# Mutating a nanobody against a Marinifilum dehydratase

The target was 4a-hydroxytetrahydrobiopterin dehydratase from Marinifilum.

Target sequence: MNILLEQGWSEIDSKLIKNYVLSDFTHAIKFINLIAEDAEKVDHHPDIKLYKYKNVRVTLTTHSKRRITEKDISLAKQIDKIFDSIN

Starting nanobody, numbered sequentially along the chain: QVQLVESGGGLVQAGGSLRLSCAASGRTLSLFTMAWFRQAPGKEREFVAAVDVVGDTEYADSVKGRFTISRDNAKNTVFLQMNSLKPEDTAVYYCAATLDDPEEFEPSKFSYWGQGTQVTVSS

Predicted complex (target, then binder):
């Protein structure tokens, strides 16, 4: 948890939220597709919003438990790795 | 938990100016669409101005050209500069926040609210 907060994630109302700015629309779509790939592997899916053509907001929570779980924390760390690999 | 606190209200003569501030708890303001609403006695709360996470703004027609909303994410604060004030601007002004990206700025779309600050414009 503390590592995610240091990396720019915020905990609000039992959700982990982070905004990413990609270099352009194509990189934003690529980022989203790579996130989707990992989400399917672990069967845990974030809310993802693409807005203002290159901005991506990722929201993680475990809906069935209405809180943040280790699934959210693990996927959040992986998403940061994905961002670093393409930006 | 997000807490919002308004300040800067008061009594002002018609034609005058006031600057309202809204301070948010923590360093979370950058995640929110922020808005000002107002409520005059006997009326429903109405939209005044909004600014989204990328800085795009929207204004009620009644305040366009007179009011300016701005945000300072480093200070975790949103402002409402009110110029050319009219008696019709007299109301309690509320700061509000949402994580959503609403197309219409209805009070029901906002999750967090301040306590309000009174603005009174005398003729």
């Amino acid at each position: 948890m503390n590592i995610l907060l240091e990396q720019g994630w915020s905990e609000i109302d039992s959700k982990l939220i982070k905004n990413y700015v990609l270099s352009d629309f194509t990189h934003a779509i690529k980022f989203i597709n790579l996130i989707a790939e990992d989400a399917e592997k672990v069967d845990h899916h974030p809310d993802i919003k693409l807005y203002k053509y290159k901005n991506v907001r990722v929201t993680l929570t475990t809906h069935s438990k209405r809180r943040i779980t280790e699934k959210d924390i693990s996927l959040a760390k992986q998403i940061d790795k994905i961002f670093d690999s393409i930006n | 938990q997000v807490q919002l606190v308004e300040s800067g209200g008061g009594l002002v003569q018609a034609g005058g100016s006031l600057r309202l501030s809204c301070a948010a708890s923590g360093r979370t303001l950058s995640l929110f669409t922020m808005a000002w609403f107002r409520q005059a006695p006997g009326k429903e709360r109405e939209f005044v101005a909004a600014v989204d996470v990328v800085g795009d703004t929207e204004y009620a027609d009644s305040v366009k050209g007179r009011f300016t909303i701005s945000r300072d994410n480093a200070k975790n604060t949103v402002f409402l500069q009110m110029n050319s004030l009219k008696p019709e601007d007299t109301a309690v002004y509320y700061c509000a926040a949402t994580l959503d990206d609403p197309e219409e700025f209805e009070p029901s779309k906002f999750s967090y609210w301040g306590q309000g600050t009174q603005v009174t414009v005398s003729s």

Every structure and binding effect described here was computed rather than measured.

## 1. L31N and F32L

In the binder's CDR1 loop, Leu31 rested against target Ile12 and Ile17, and Phe32 against Ile12. After L31N and F32L, predicted affinity was much higher, and this candidate became the working design.

Asn31 hydrogen-bonded to target Ser10 and Asn19 and to the backbone of Gly8, Ile17 and Asn19. Leu32 still met Ile12, and binder Arg27 gained contacts. An amide both donates and accepts hydrogen bonds, which probably suited this accessible backbone, although the two mutations shared the credit.

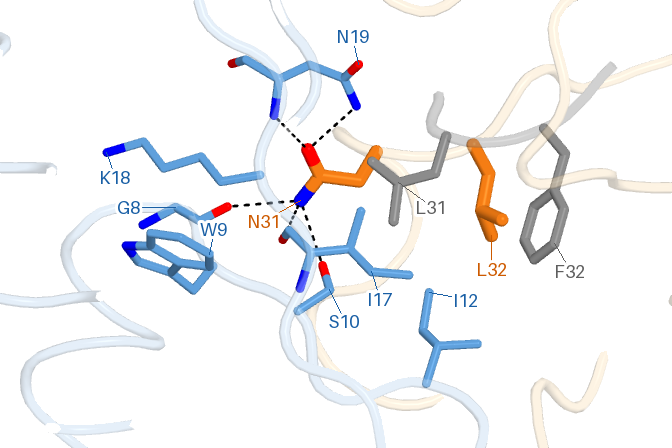
L31N and F32L, with old side chains gray, new ones orange, and target residues including Ser10, Ile12 and Asn19 blue. The close-ups each come from a single predicted structure, whose polar contacts are dashed; some don't hold up in repeat predictions, and the text doesn't count them.

## 2. R27L, V53L, L99F and D100S

Binder Arg27 contacted target Leu5 and Ser10, Val53 met Asn19, Leu99 touched Ile12, Ile17 and Arg57, and Asp100 grazed Arg57. With all four mutations, affinity was expected to fall sharply.

No reliable binding arrangement emerged, so contacts could not explain the loss.

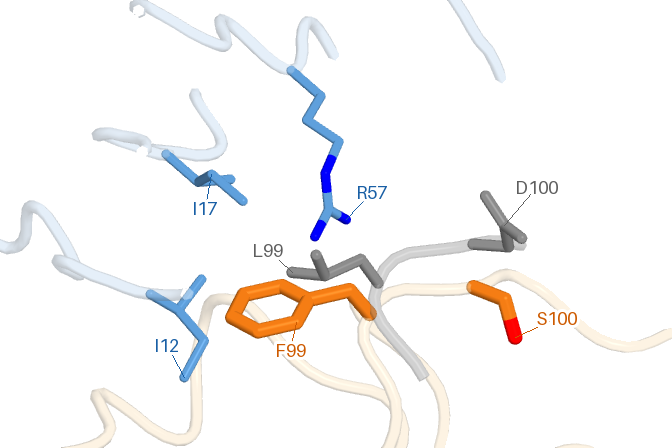
L99F and D100S with target Ile12, Ile17 and Arg57.

## 3. N31L, L32F, E103D and S111K

Binder Asn31 held its hydrogen-bond network and Leu32 touched target Ile12, while Glu103 and Ser111 had no lasting partners. Under these mutations, computed affinity moved steeply downward.

Leu31 returned to target Ile12 and Ile17, and the network vanished. A new salt bridge from Lys111 to target Asp13 apparently could not compensate.

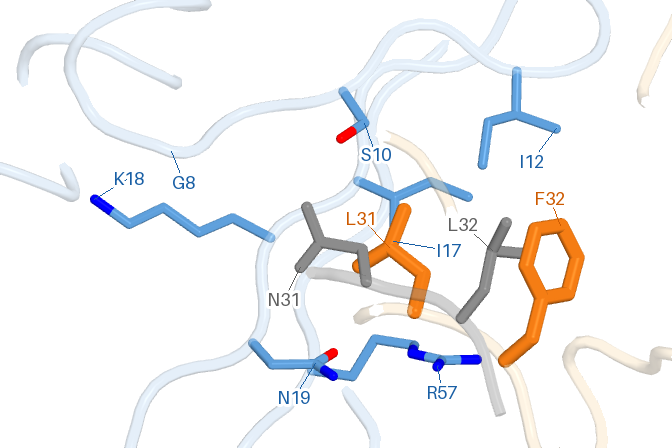
N31L and L32F with target Ser10, Ile12, Ile17 and Asn19.

## 4. S30I, L32I, D56W and D101E

Binder Ser30 grazed target Gly8, Leu32 met Ile12, Asp56 paired with Lys52, and Asp101 lay against Tyr51. Against the working design, this candidate lost on predicted binding.

Trp56 touched Lys52 without a salt bridge, and Ile32 scarcely reached Ile12. Those losses may have outweighed Glu101's new salt bridge to target Arg57.

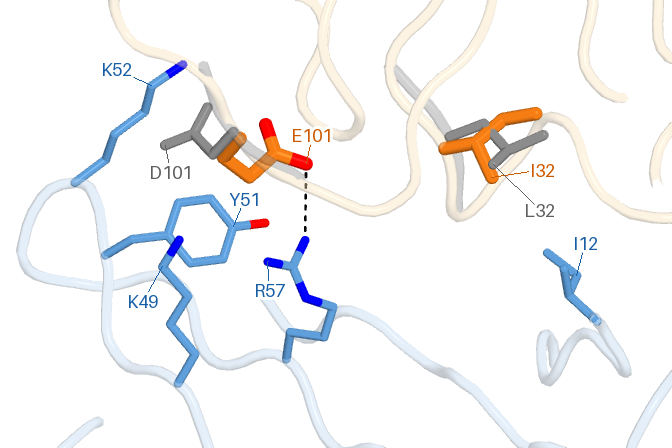
D101E and L32I with target Ile12, Tyr51 and Arg57.

## 5. R27Y, L32N and D101Y

This variant of the working design replaced Arg27, which touched target Leu5 and Ser10, Leu32 on Ile12, and Asp101 on Tyr51. It was modelled as much the weaker binder.

Its placement was uncertain. Polar asparagine may have been a poor neighbour for hydrophobic Ile12, but no contacts could confirm that.

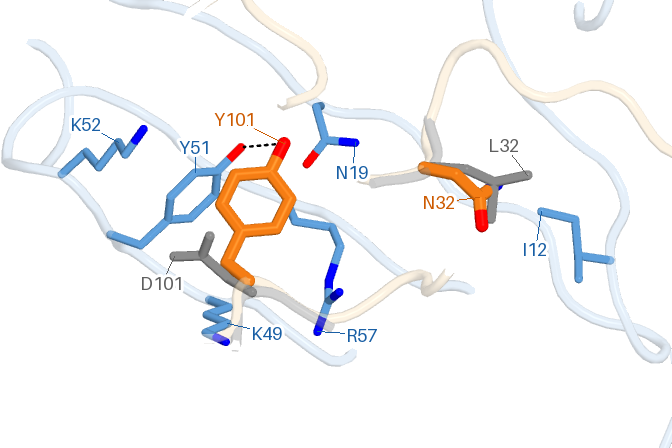
D101Y and L32N with target Ile12, Lys49, Tyr51 and Arg57.

## 6. N31D, L99M and D101L

The mutations replaced the binder's hydrogen-bonding Asn31, Leu99 on target Ile12 and Ile17, and Asp101 on Tyr51. The variant was predicted to lose a great deal of affinity.

Met99 preserved leucine's contacts and Leu101 added some, but Asp31 kept only the Ser10 bond from the network. Aspartate's charged side chain cannot donate hydrogen bonds to backbone carbonyls, a plausible reason for the loss.

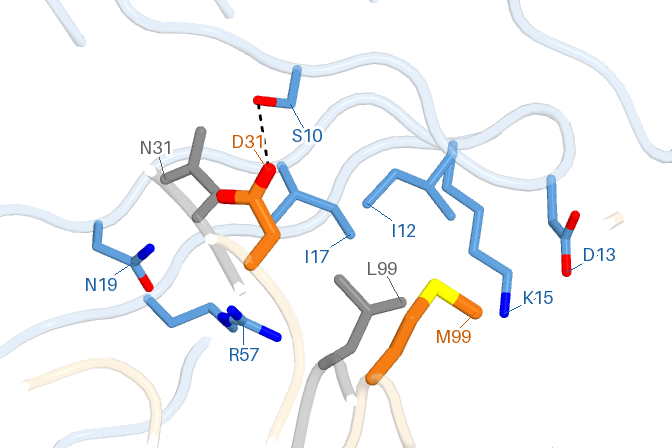
N31D and L99M with target Ser10, Ile12, Ile17 and Asn19.

## 7. N31L and T33N

Binder Asn31 bonded to the target's backbone, whereas Thr33 made no consistent contact. After N31L and T33N, predicted affinity was much lower.

Asn33 found no partner. Leu31 lay against target Ile12, Ile17, Lys18 and Asn19, suggesting that even broad packing was a poor substitute for the amide's hydrogen bonds.

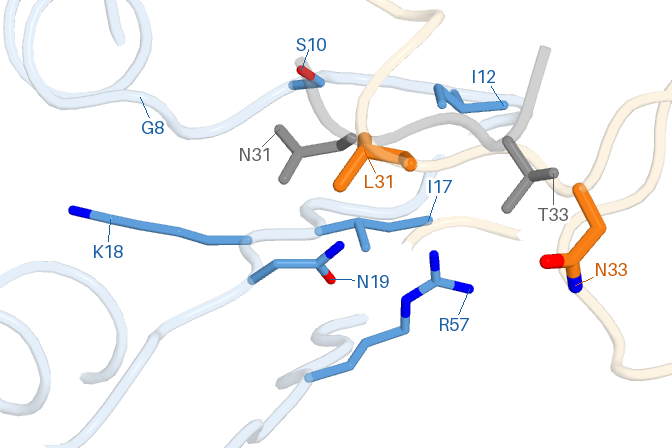
N31L and T33N with target Ile12, Ile17, Lys18 and Asn19.

## 8. R27M, V54A and L99R

Binder Arg27 touched target Leu5 and Ser10, Val54 brushed Val21, Lys52 and Asn55, and Leu99 covered Ile12 and Ile17. If the binder carried these mutations, its affinity was expected to fall steeply.

The complex could not be modelled with confidence. Arg99 may have been unwelcome among hydrophobic residues and near the target's positive Arg57.

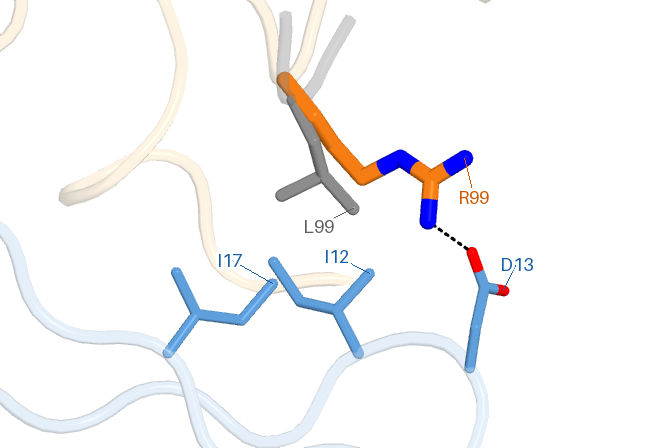
L99R with target Ile12, Asp13 and Ile17.

## 9. R27Y, V53Q, V54S and D56N

Binder Arg27 contacted target Leu5 and Ser10. In CDR2, Val53 met target Asn19, Val54 made glancing contacts, and Asp56 paired with Lys52. Under the four mutations, computed affinity moved downward.

Tyr27 retained arginine's contacts and Gln53 hydrogen-bonded to target Tyr51, but Ser54 and Asn56 were disengaged. As in candidate 4, removing the charge at 56 probably contributed.

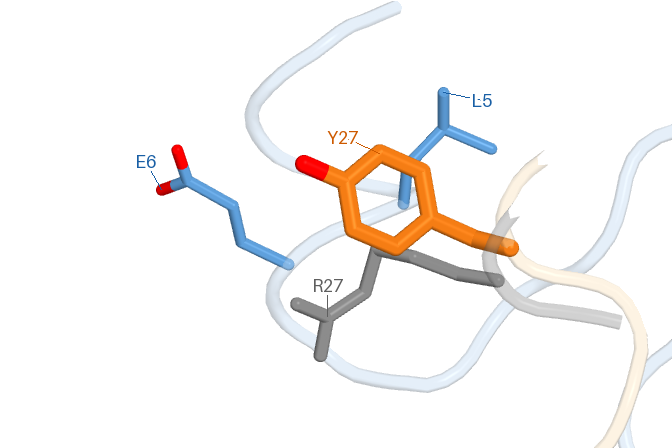
R27Y with target Leu5 and Glu6.

## 10. V53A, L99F and D101S

Binder Val53 touched target Asn19, Leu99 spanned Ile12 and Ile17, and Asp101 met Tyr51. Against the working design, the candidate lost heavily on predicted binding.

Ala53 and Ser101 kept those partners, and Ser101 and Asp100 gained polar contacts with target Arg57. Phe99, however, lost Ile12, so a flat ring may have fitted the isoleucine pair less well than leucine.

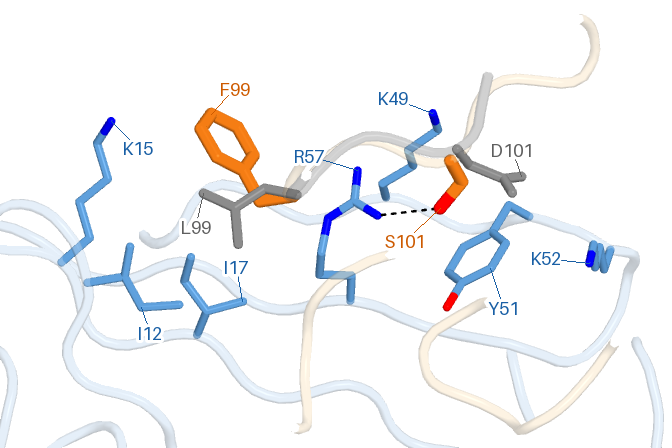
L99F and D101S with target Ile12, Ile17, Tyr51 and Arg57.

## 11. N31G, D100N, D101E and Y112N

Built from the working design, this variant replaced the networked Asn31 and three CDR3 residues: Asp100 near target Arg57, Asp101 on Tyr51, and Tyr112, hydrogen-bonded to Asp13. It was predicted to be the weaker binder by far.

No dependable structure resulted. Glycine has no side chain to sustain the network, but the cause remained unresolved.

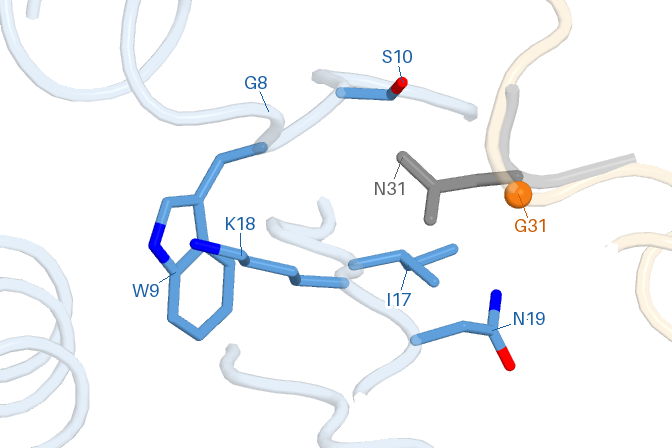
N31G, laid onto the working design's pose, with target Gly8, Ser10, Ile17 and Asn19.

## 12. S30H, M34V and D52E

Binder Ser30 grazed target Gly8, Met34 had no stable contact, and Asp52 formed a salt bridge with target Lys52. The variant was predicted to gain affinity and became the working design.

His30 hydrogen-bonded to Gly8's backbone, Glu52 kept the salt bridge, and Val34 stayed out of contact. Histidine's longer reach plausibly extended the CDR1 network, though its effect was not isolated.

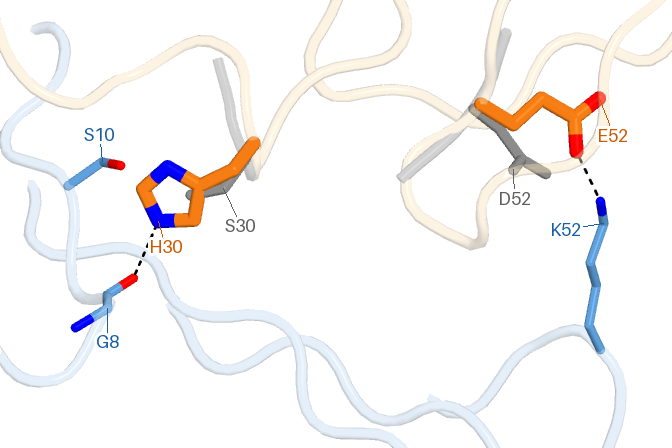
S30H and D52E with target Gly8, Ser10 and Lys52.

## 13. T28L, T33N, P102D and E104L

Binder Thr28 touched target Ile12, while Thr33, Pro102 and Glu104 lacked regular partners. After these mutations, computed affinity was higher, and all four were carried forward.

Leu28 stayed on Ile12 and the other three remained unengaged. Binder Tyr112 now reached Ile12 as Val2 left it, and Leu99 added packing against target Arg57. A more hydrophobic enclosure for Ile12 may have helped, as might indirect changes in loop shape.

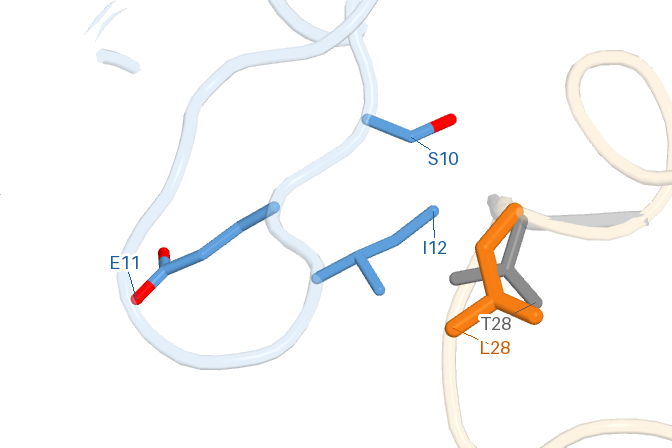
T28L with target Ser10, Glu11 and Ile12.

## 14. L28R, L32A, D101N and Y112F

Binder Leu28, Leu32 and Tyr112 surrounded target Ile12, Tyr112 also bonded to Asp13, and Asp101 by now bridged Lys49 and Arg57. The variant was expected to lose much of its affinity.

No trustworthy pose was found. Thinner hydrophobic cover, a lost negative charge and a missing hydroxyl could each have mattered.

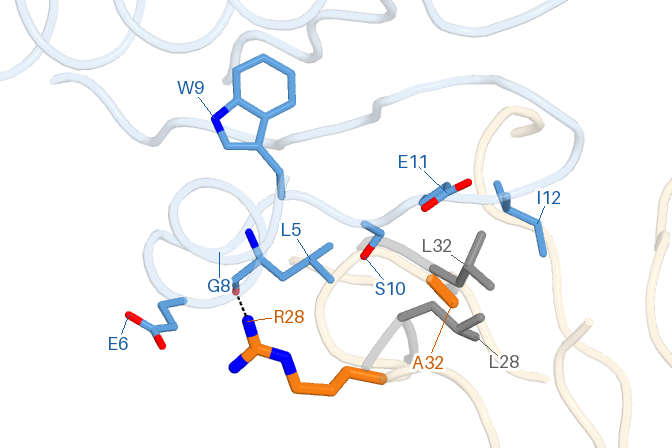
L28R and L32A with target Ser10, Glu11 and Ile12.

## 15. N31L and E52D

Binder Asn31 bonded to target Gly8, Ser10, Ile17 and Asn19, and Glu52 paired with target Lys52. Under N31L and E52D, predicted affinity moved far downward.

Asp52 kept the salt bridge, but Leu31 shifted onto Ile12 and Ile17, and the network disappeared along with binder His30's bond. This pointed to N31L as the likelier cause.

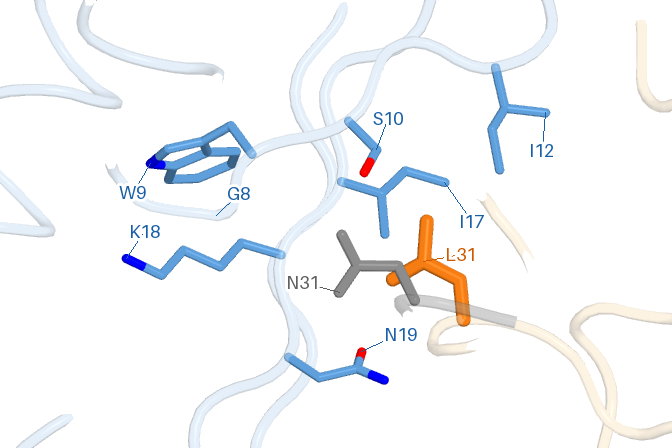
N31L with target Gly8, Ser10, Ile12, Ile17 and Asn19.

## 16. R27L, L28G, N31L and D101N

Binder Arg27 bonded through its backbone to target Ser10, Leu28 covered Ile12, Asn31 held the network, and Asp101 bridged Lys49 and Arg57. Against the working design, this candidate lost badly on computed binding.

It had no credible placement, perhaps because several anchors went at once.

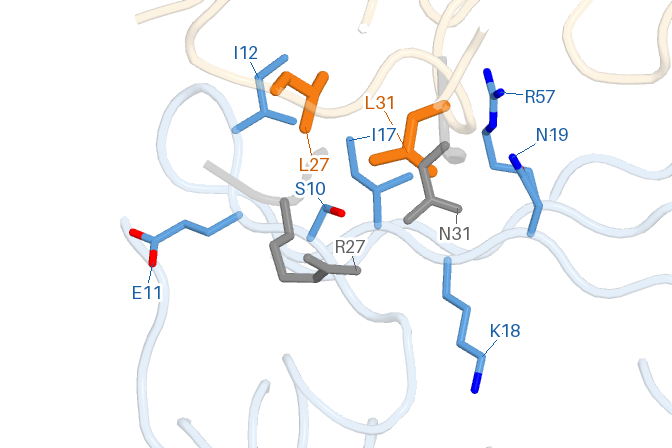
N31L and R27L with target Ser10, Ile12, Ile17 and Asn19.

## The resulting design

Candidate 13 was the best overall, with far stronger predicted binding than the start. It carried T28L, S30H, L31N, F32L, T33N, M34V, D52E, P102D and E104L, and its interface was modelled with confidence.

Final sequence: QVQLVESGGGLVQAGGSLRLSCAASGRLLHNLNVAWFRQAPGKEREFVAAVEVVGDTEYADSVKGRFTISRDNAKNTVFLQMNSLKPEDTAVYYCAATLDDDELFEPSKFSYWGQGTQVTVSS

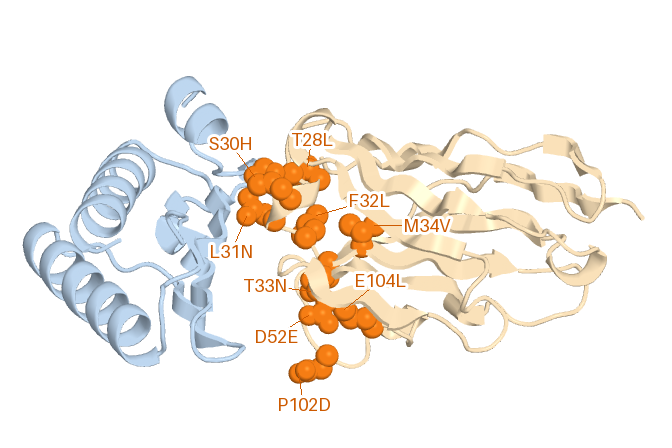
The whole final complex, with the target pale blue, the binder pale orange, and side chains that differ from the start as orange spheres.

## What the target wanted

Above all, the predictions favored asparagine at binder position 31, hydrogen-bonding to target Gly8, Ser10, Ile17 and Asn19, with His30 alongside. They favored leucines at 28, 32 and 99 over the target's Ile12 and Ile17, and Tyr112 between Ile12 and Asp13. Acidic side chains suited binder positions 52 and 56, facing target Lys52, and 101, facing Lys49 and Arg57.

They disfavored candidates with leucine, aspartate or glycine at 31, a small or polar residue at 32, a neutral one at 56 or 101, or phenylalanine or arginine at 99. Mutations always came in groups, so these preferences remained inferences. The best supported was to keep Asn31's hydrogen bonds rather than trade them for hydrophobic contact.